Side-chain lessons from a minibinder for DsbA

The target was the bacterial oxidoreductase DsbA.

Target sequence: MIEEYSDFQCPACKQFYPTLKQILQEFPGQVKLVYNDFPLRTIHPNGAAAAEAGQCAFAQDAFWEYHDLLFQRQSVWSPELELDPIFTGYAVELGLDEATFSACLASDSTVASITEDEAEANQASVNSTPTIFVNGERMIGPSYDDLRAKVAEQLGQ

Starting binder sequence: DFEEELKKRLGLSKAEFYIIFENDGYYVGYNDKGKRSLFELSPELYKKKDYKEAVKIIKKIIKQ

Predicted complex (target, then binder):
């Protein structure tokens, strides 16, 4: 199992997520990725809002498609002040219900899930993104080669 | 449909389990008590419609 602590507004996280997908593809049926929100609130003012948008997509069974879209378009939404129309537009692009998504963004319904992920990160002494744990072993922004070697070792290869 | 047959055999709803098709990749999105999980399901299992082996693998990886 790979546990990831990530921030949608983090440039390093944008660069890292393709590495995780590549690892999953190399070890089909053998590796589970778990995503945890850890927005770096002091340096990334829009990271928490993006995490909320991801949770609203999760409520409509589209977290991973929305996750990829947020990273792919990070340069577009990251500097903006009015995020809700942009994030709702992304949901519409994915075929999600616009009114339900917009209402979700306006509500506090996702805050508890993000706060829970942050509490788990703090208990695990996570203070940067991306941070991952491979079967409980911490790796901070590992290279593809280092991550692949660790995963192969954990699978007895 | 491959996804619907797997959900039936696993006793899972769409909210707990769905398949994502991307560039030769067949990913499974899985909701584990509010945790967002992802794993790759071998394209061979999908192409052959090997439901028995797919169910076995999914049950194993969910328990990780």
């Amino acid at each position: 199992m790979i546990e990831e602590y990530s921030d949608f507004q983090c440039p390093a996280c944008k660069q890292f997520y393709p590495t995780l997908k590549q690892i999953l593809q190399e070890f089909p049926g053998q590796v589970k990725l778990v995503y945890n929100d850890f927005p770096l609130r002091t340096i990334h003012p829009n990271g928490a809002a993006a995490a909320e948008a991801g949770q609203c997509a999760f409520a409509q069974d589209a977290f991973w498609e929305y996750h990829d879209l947020l990273f792919q378009r990070q340069s577009v939404w990251s500097p903006e002040l009015e995020l809700d129309p942009i994030f709702t537009g992304y949901a519409v692009e994915l075929g999600l219900d616009e009114a339900t998504f917009s209402a979700c963004l306006a509500s506090d319904s996702t805050v508890a899930s993000i706060t829970e992920d942050e509490a788990e990160a703090n208990q695990a002494s996570v203070n940067s993104t991306p941070t991952i744990f491979v079967n409980g072993e911490r790796m901070i922004g590992p290279s593809y080669d280092d991550l692949r070697a660790k995963v192969a070792e954990q699978l007895g290869q | 449909d491959f996804e619907e047959e797997l959900k039936k055999r696993l006793g899972l709803s769409k909210a707990e389990f769905y398949i994502i098709f991307e560039n030769d990749g067949y990913y499974v999105g899985y909701n584990d008590k509010g945790k967002r999980s992802l794993f790759e399901l071998s394209p061979e299992l999908y192409k052959k419609k090997d439901y028995k082996e797919a169910v076995k693998i999914i049950k194993k990886i969910i328990k990780q």

All structures and binding effects described here were predicted from computer models of the interface, and none was measured.

When F39N was put into the binder, predicted affinity fell sharply. The phenylalanine, on the third strand, had only grazed target L24, V31 and K32, yet with asparagine the complex could not be modelled with confidence. Such light contacts hardly explained the loss, though the ring may have supported the binder's own fold. The starting design remained the current lead.

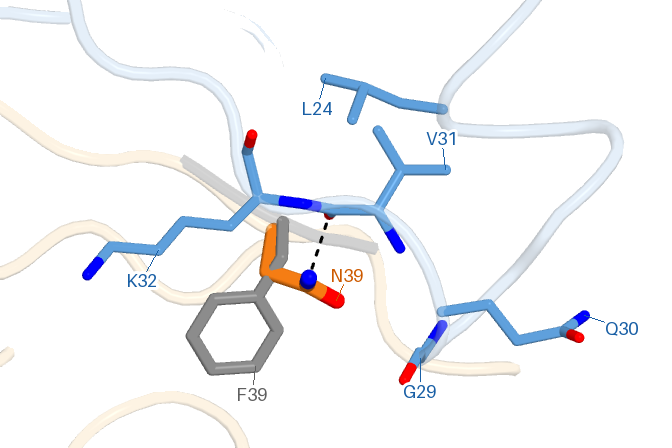
F39N near target L24, V31 and K32, with the old side chain gray, the new one orange and target residues blue. These views use one predicted model apiece and draw its polar contacts as dashes; the text counts only contacts that most of the models share.

Within the binder, the R36E/I62V change decreased predicted affinity and left no reliable model of the complex. On the third strand, R36 had formed salt bridges with target D37 and D117 and lain against F58 and F63. I62, in the third helix, had made a backbone hydrogen bond to target K32. Glutamate would plausibly be repelled by the two aspartates, but the substitutions were not separated, and both were dropped.

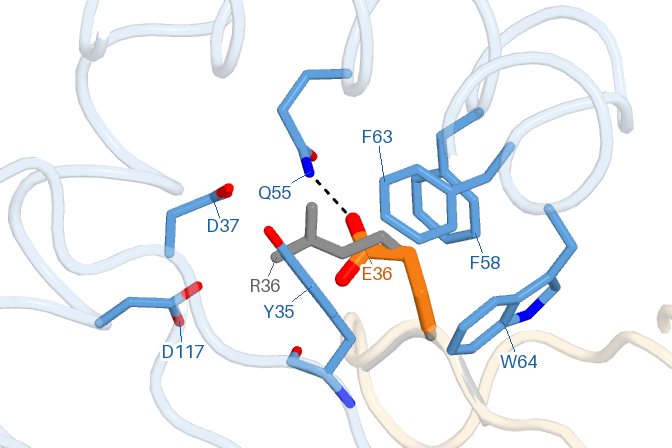
R36E with target Y35, D37, F58, F63 and D117.

Owing to E40S, the modelled complex strengthened greatly. The loop glutamate had rested against target L24 and Q25 without forming a salt bridge. Serine kept the Q25 contact and the backbone bond to target G29, and added a hydrogen bond to the backbone of L24. Binder Y26 also gained a backbone bond to Q25. A short, uncharged side chain probably fitted this spot more easily, and the candidate became the current lead.

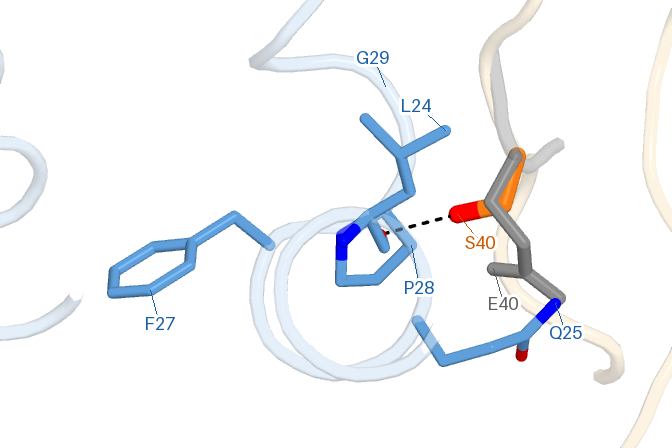
E40S with target L24, Q25 and G29.

The G29A variant was predicted to leave the binder better able to bind. At this second-strand position, glycine and alanine alike only brushed target W64. Elsewhere, binder Y18 gained hydrogen bonds to target D61 and E65 and binder F39 settled against K32, while binder K35 lost its contacts with V34 and D117. Alanine may have steadied the strand by restricting its backbone. It joined S40 in the current lead.

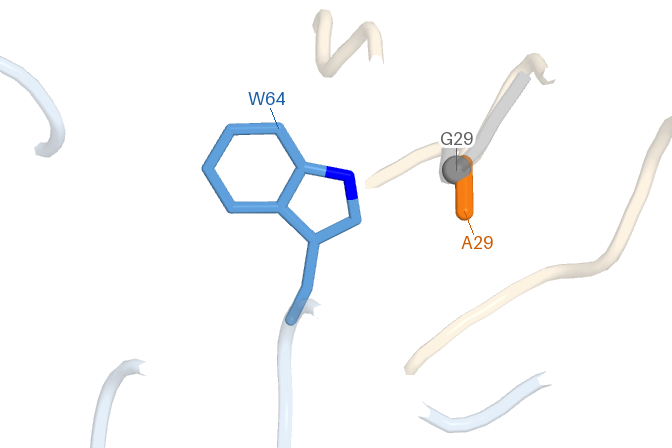
G29A beside target W64.

The predicted consequence of G25V/S40K was weakened binding. Valine, on the second strand, pressed on target Q25 where glycine had scarcely reached. Lysine spread across target L24, Q25 and P28, trading serine's bond to the L24 backbone for one to the Q25 backbone, and binder Y26 lost its own bond to Q25. Either larger side chain could have crowded this patch. Neither was kept.

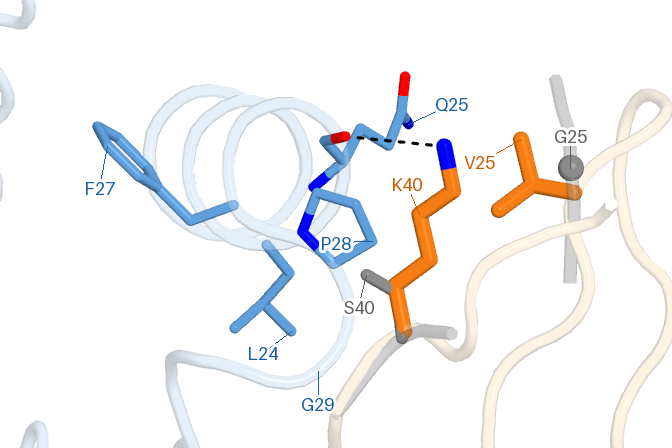
G25V/S40K with target L24, Q25, P28 and G29.

When F39L went into the binder, predicted affinity dropped steeply. Phenylalanine had lain against target K32, whereas leucine merely skimmed L24, G29 and V31. Binder S37 also lost its K32 contact, and S40 its bond to L24. Since both a polar and an aliphatic replacement had fared badly, the flat aromatic ring seemed to matter beyond simple hydrophobicity. F39 stayed.

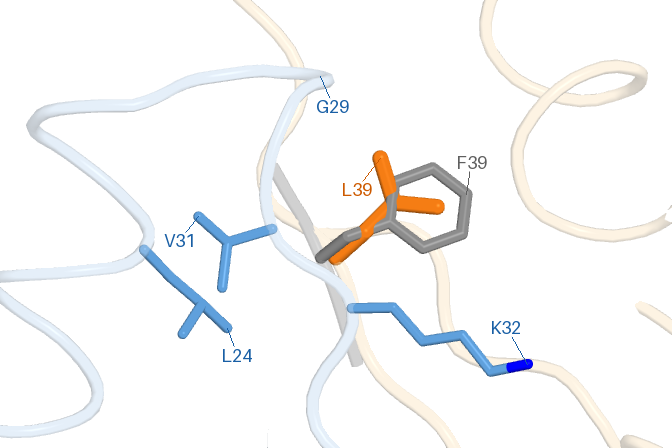
F39L among target L24, G29, V31 and K32.

Within the binder, S37E left predicted affinity about the same. This third-strand glutamate kept serine's contact with target K32 and its backbone bond to W64, and added a salt bridge with K32 and contact with V34. Binder Q64, however, lost some of its hold on target M1 and K32, which may have offset the gain. The current lead was unchanged.

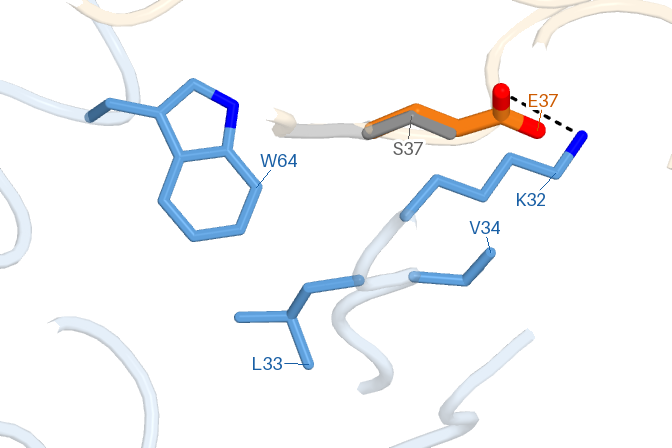
S37E with target K32, V34 and W64.

Owing to Y26H/A29P, the modelled complex weakened severely. Histidine lost the backbone bond that Y26 had made to target Q25, while proline leaned more firmly on target W64. Binder E22 lost its salt bridge with K21, and binder Y27 its contact with L24. Proline lacks a backbone NH and may have distorted the second strand, but its share could not be separated from histidine's. Both were discarded.

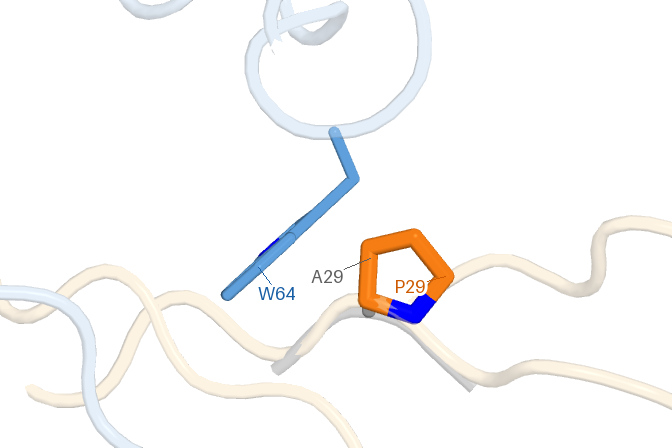
A29P beside target W64.

The S40G variant was expected to leave the binder about as able to bind. Glycine retained the backbone bond to target G29 but gave up serine's interactions with L24 and Q25. This suggested that the earlier gain owed more to removing glutamate than to adding a hydroxyl. The current lead kept serine.

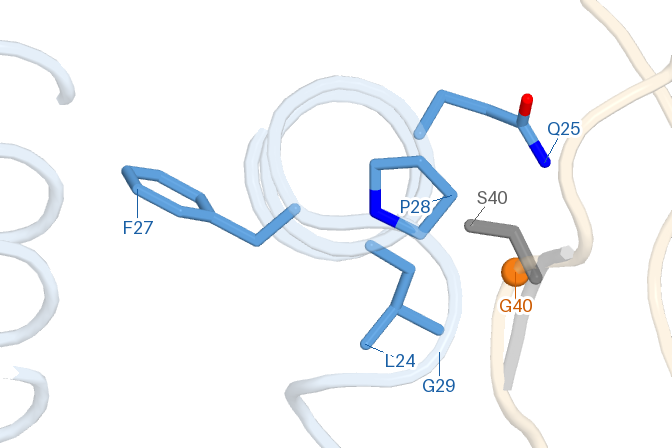
S40G with target L24, Q25 and G29.

The computed consequence of Y27L/R36F was weaker binding. On the second strand, Y27 had covered target K21, L24 and Q25 and hydrogen-bonded to the K21 backbone; leucine reached only Q25. Phenylalanine at binder position 36 touched target Y35, Q55, F58, F63 and W64, but forfeited the salt bridges with D37 and D117. The wider packing apparently did not cover the pair's combined losses, and neither substitution was retained.

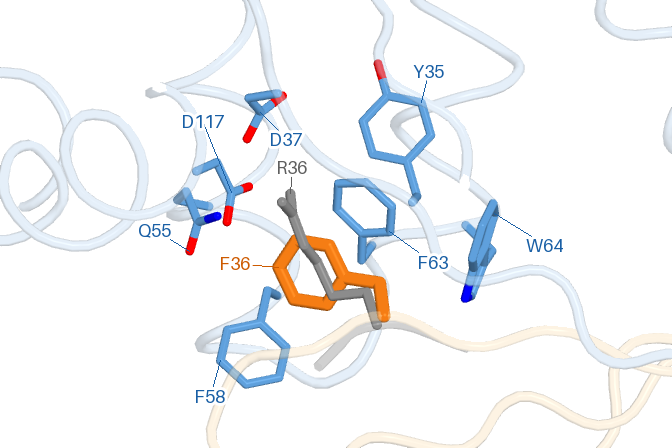
R36F with target Y35, D37, F58, F63, W64 and D117.

When Q64Y was introduced, predicted affinity fell. The binder's terminal glutamine had hydrogen-bonded to the backbones of target M1, Q30 and K32, whereas tyrosine made no lasting contact. A flexible amide, able to both donate and accept hydrogen bonds, seemed better suited to these backbone groups. Q64 stayed.

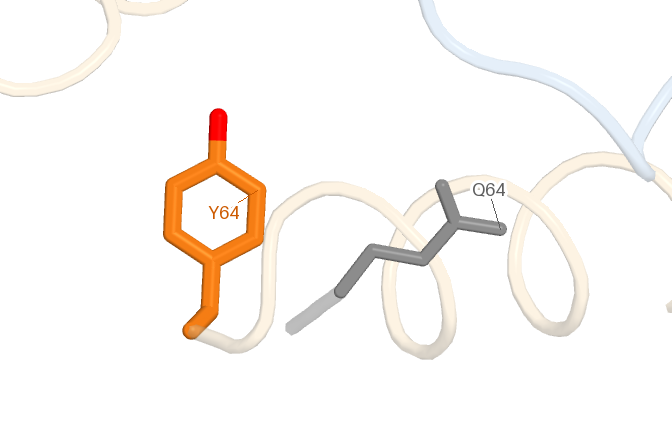
Q64Y, with the old binder laid onto the new pose and no target residue close enough to draw.

Within the binder, the K35F change lowered predicted affinity. This third-strand lysine had formed a salt bridge with target E120, and phenylalanine offered only contact with V34. Charge pairing was probably worth more here than added hydrophobic surface, and lysine was retained.

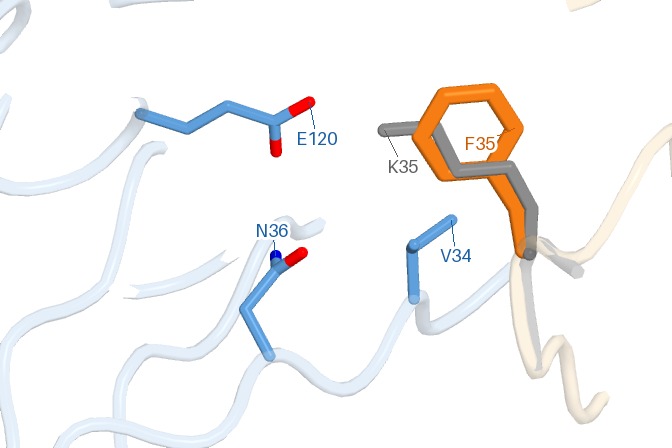
K35F with target V34, N36 and E120.

Owing to K63W, the modelled complex weakened. Neither side chain, at the end of the third helix, touched the target consistently. However, binder I61 lost its contacts with target Q30 and V31, and binder I62 its backbone bond to K32. The bulky ring may have shifted the helix end. The candidate was set aside.

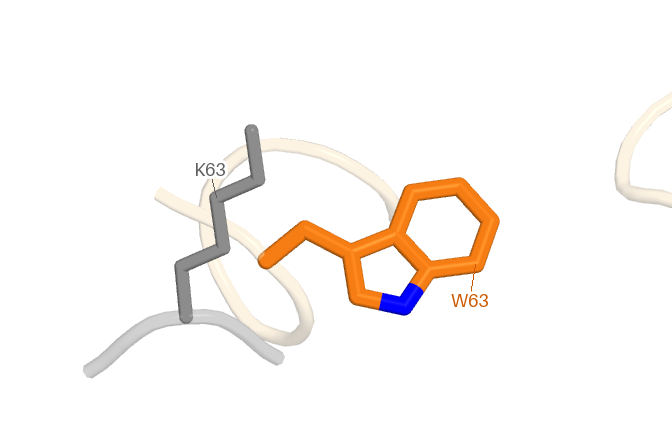
K63W, with no target residue close enough to draw.

The S37E/S42P variant was predicted to make the binder better able to bind. Glutamate again paired with target K32 and touched V34, while proline, in the loop, rested against target P28, which serine had only brushed. Binder K35 regained its salt bridge with D117, and R36 reached W64. Because S37E alone had been neutral, the gain probably depended on proline, perhaps through packing or loop stiffening, either by itself or together with glutamate. Both entered the current lead.

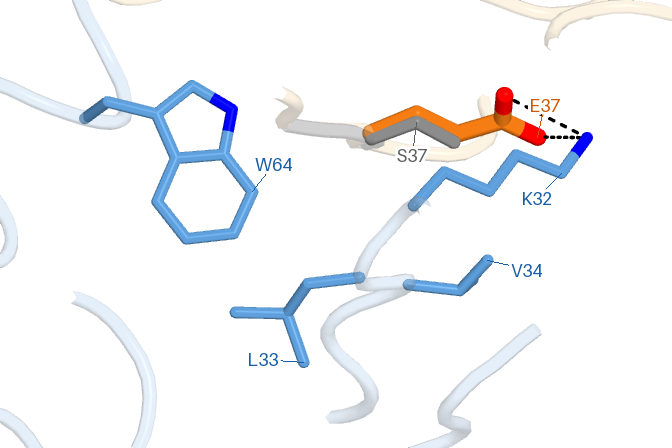
S37E with target K32, V34 and W64.

The predicted consequence of S40A was essentially preserved binding. Alanine lost the hydrogen bond to the target L24 backbone, but touched L24, Q25 and P28 and kept the backbone bond to G29. As with glycine, small size appeared to be enough. The current lead stood.

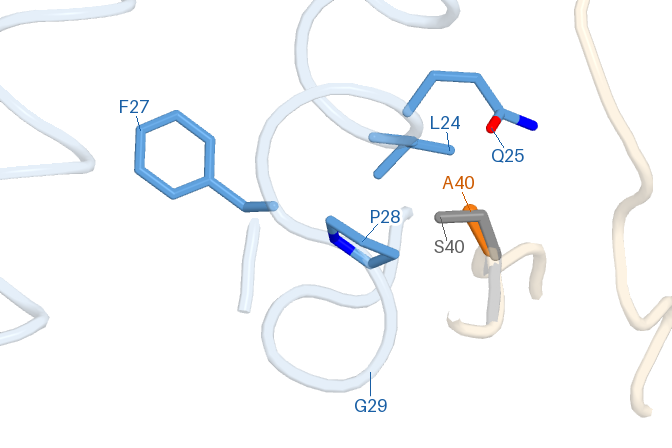
S40A with target L24, Q25, P28 and G29.

When E22V was put into the binder, predicted affinity held about level. The first-strand glutamate had formed a salt bridge with target K21 but also sat near the like-charged D68. Valine removed both interactions and only grazed target Q25, so a lost attraction and a lost repulsion may have cancelled. E22 was kept.

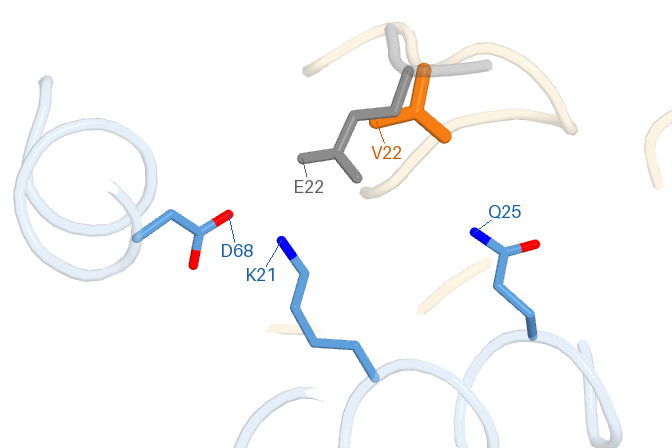
E22V with target K21, Q25 and D68.

Within the binder, S40R decreased predicted affinity. Arginine stretched across target L24, Q25 and P28 but lost serine's bond to the L24 backbone. Binder Y26 lost its bond to Q25, and Y27 its packing against that residue. This echoed the lysine candidate and suggested that long side chains here disturbed their neighbours. Serine stayed.

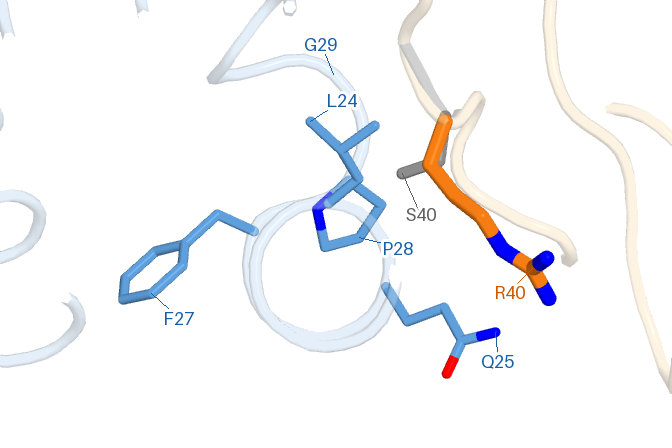
S40R with target L24, Q25, P28 and G29.

The best design overall carried G29A/S37E/E40S/S42P. Its interface was modelled with confidence, and it was predicted to bind far better than the starting design.

Final binder sequence: DFEEELKKRLGLSKAEFYIIFENDGYYVAYNDKGKRELFSLPPELYKKKDYKEAVKIIKKIIKQ

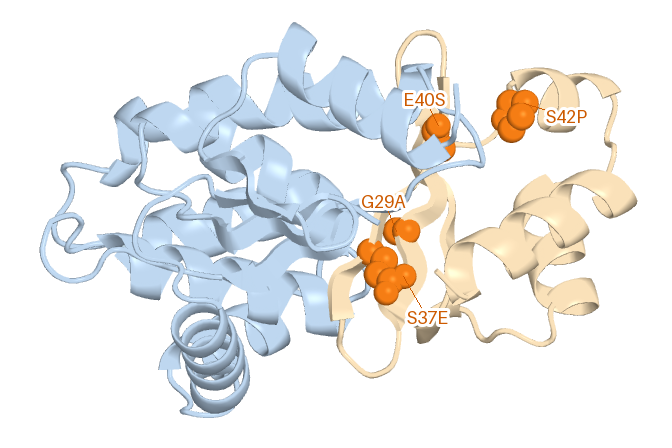
The whole final complex, with the target pale blue, the binder pale orange and side chains that differ from the start as orange spheres.

The predictions favored a binder whose third strand paired with the target backbone at L33 and Y35, with binder L38 against target L24 and W64, and I20 against W64 and E65. Along that strand they favored lysine at binder position 35, facing target D117 and E120, and phenylalanine at 39, against target K32. Arginine at 36 and tyrosine at 27 also looked worth keeping, although each was replaced only alongside another substitution.

Elsewhere in the binder, they favored a small residue at 40, alanine over glycine at 29, glutamine at 64 to bond with the target backbone, and proline at 42 together with glutamate at 37. Position 22 tolerated losing its charge. The predictions argued against long charged side chains at 40, giving up the ring at 39, and bulky aromatics at 35, 63 or 64, with a more tentative warning against proline in the second strand.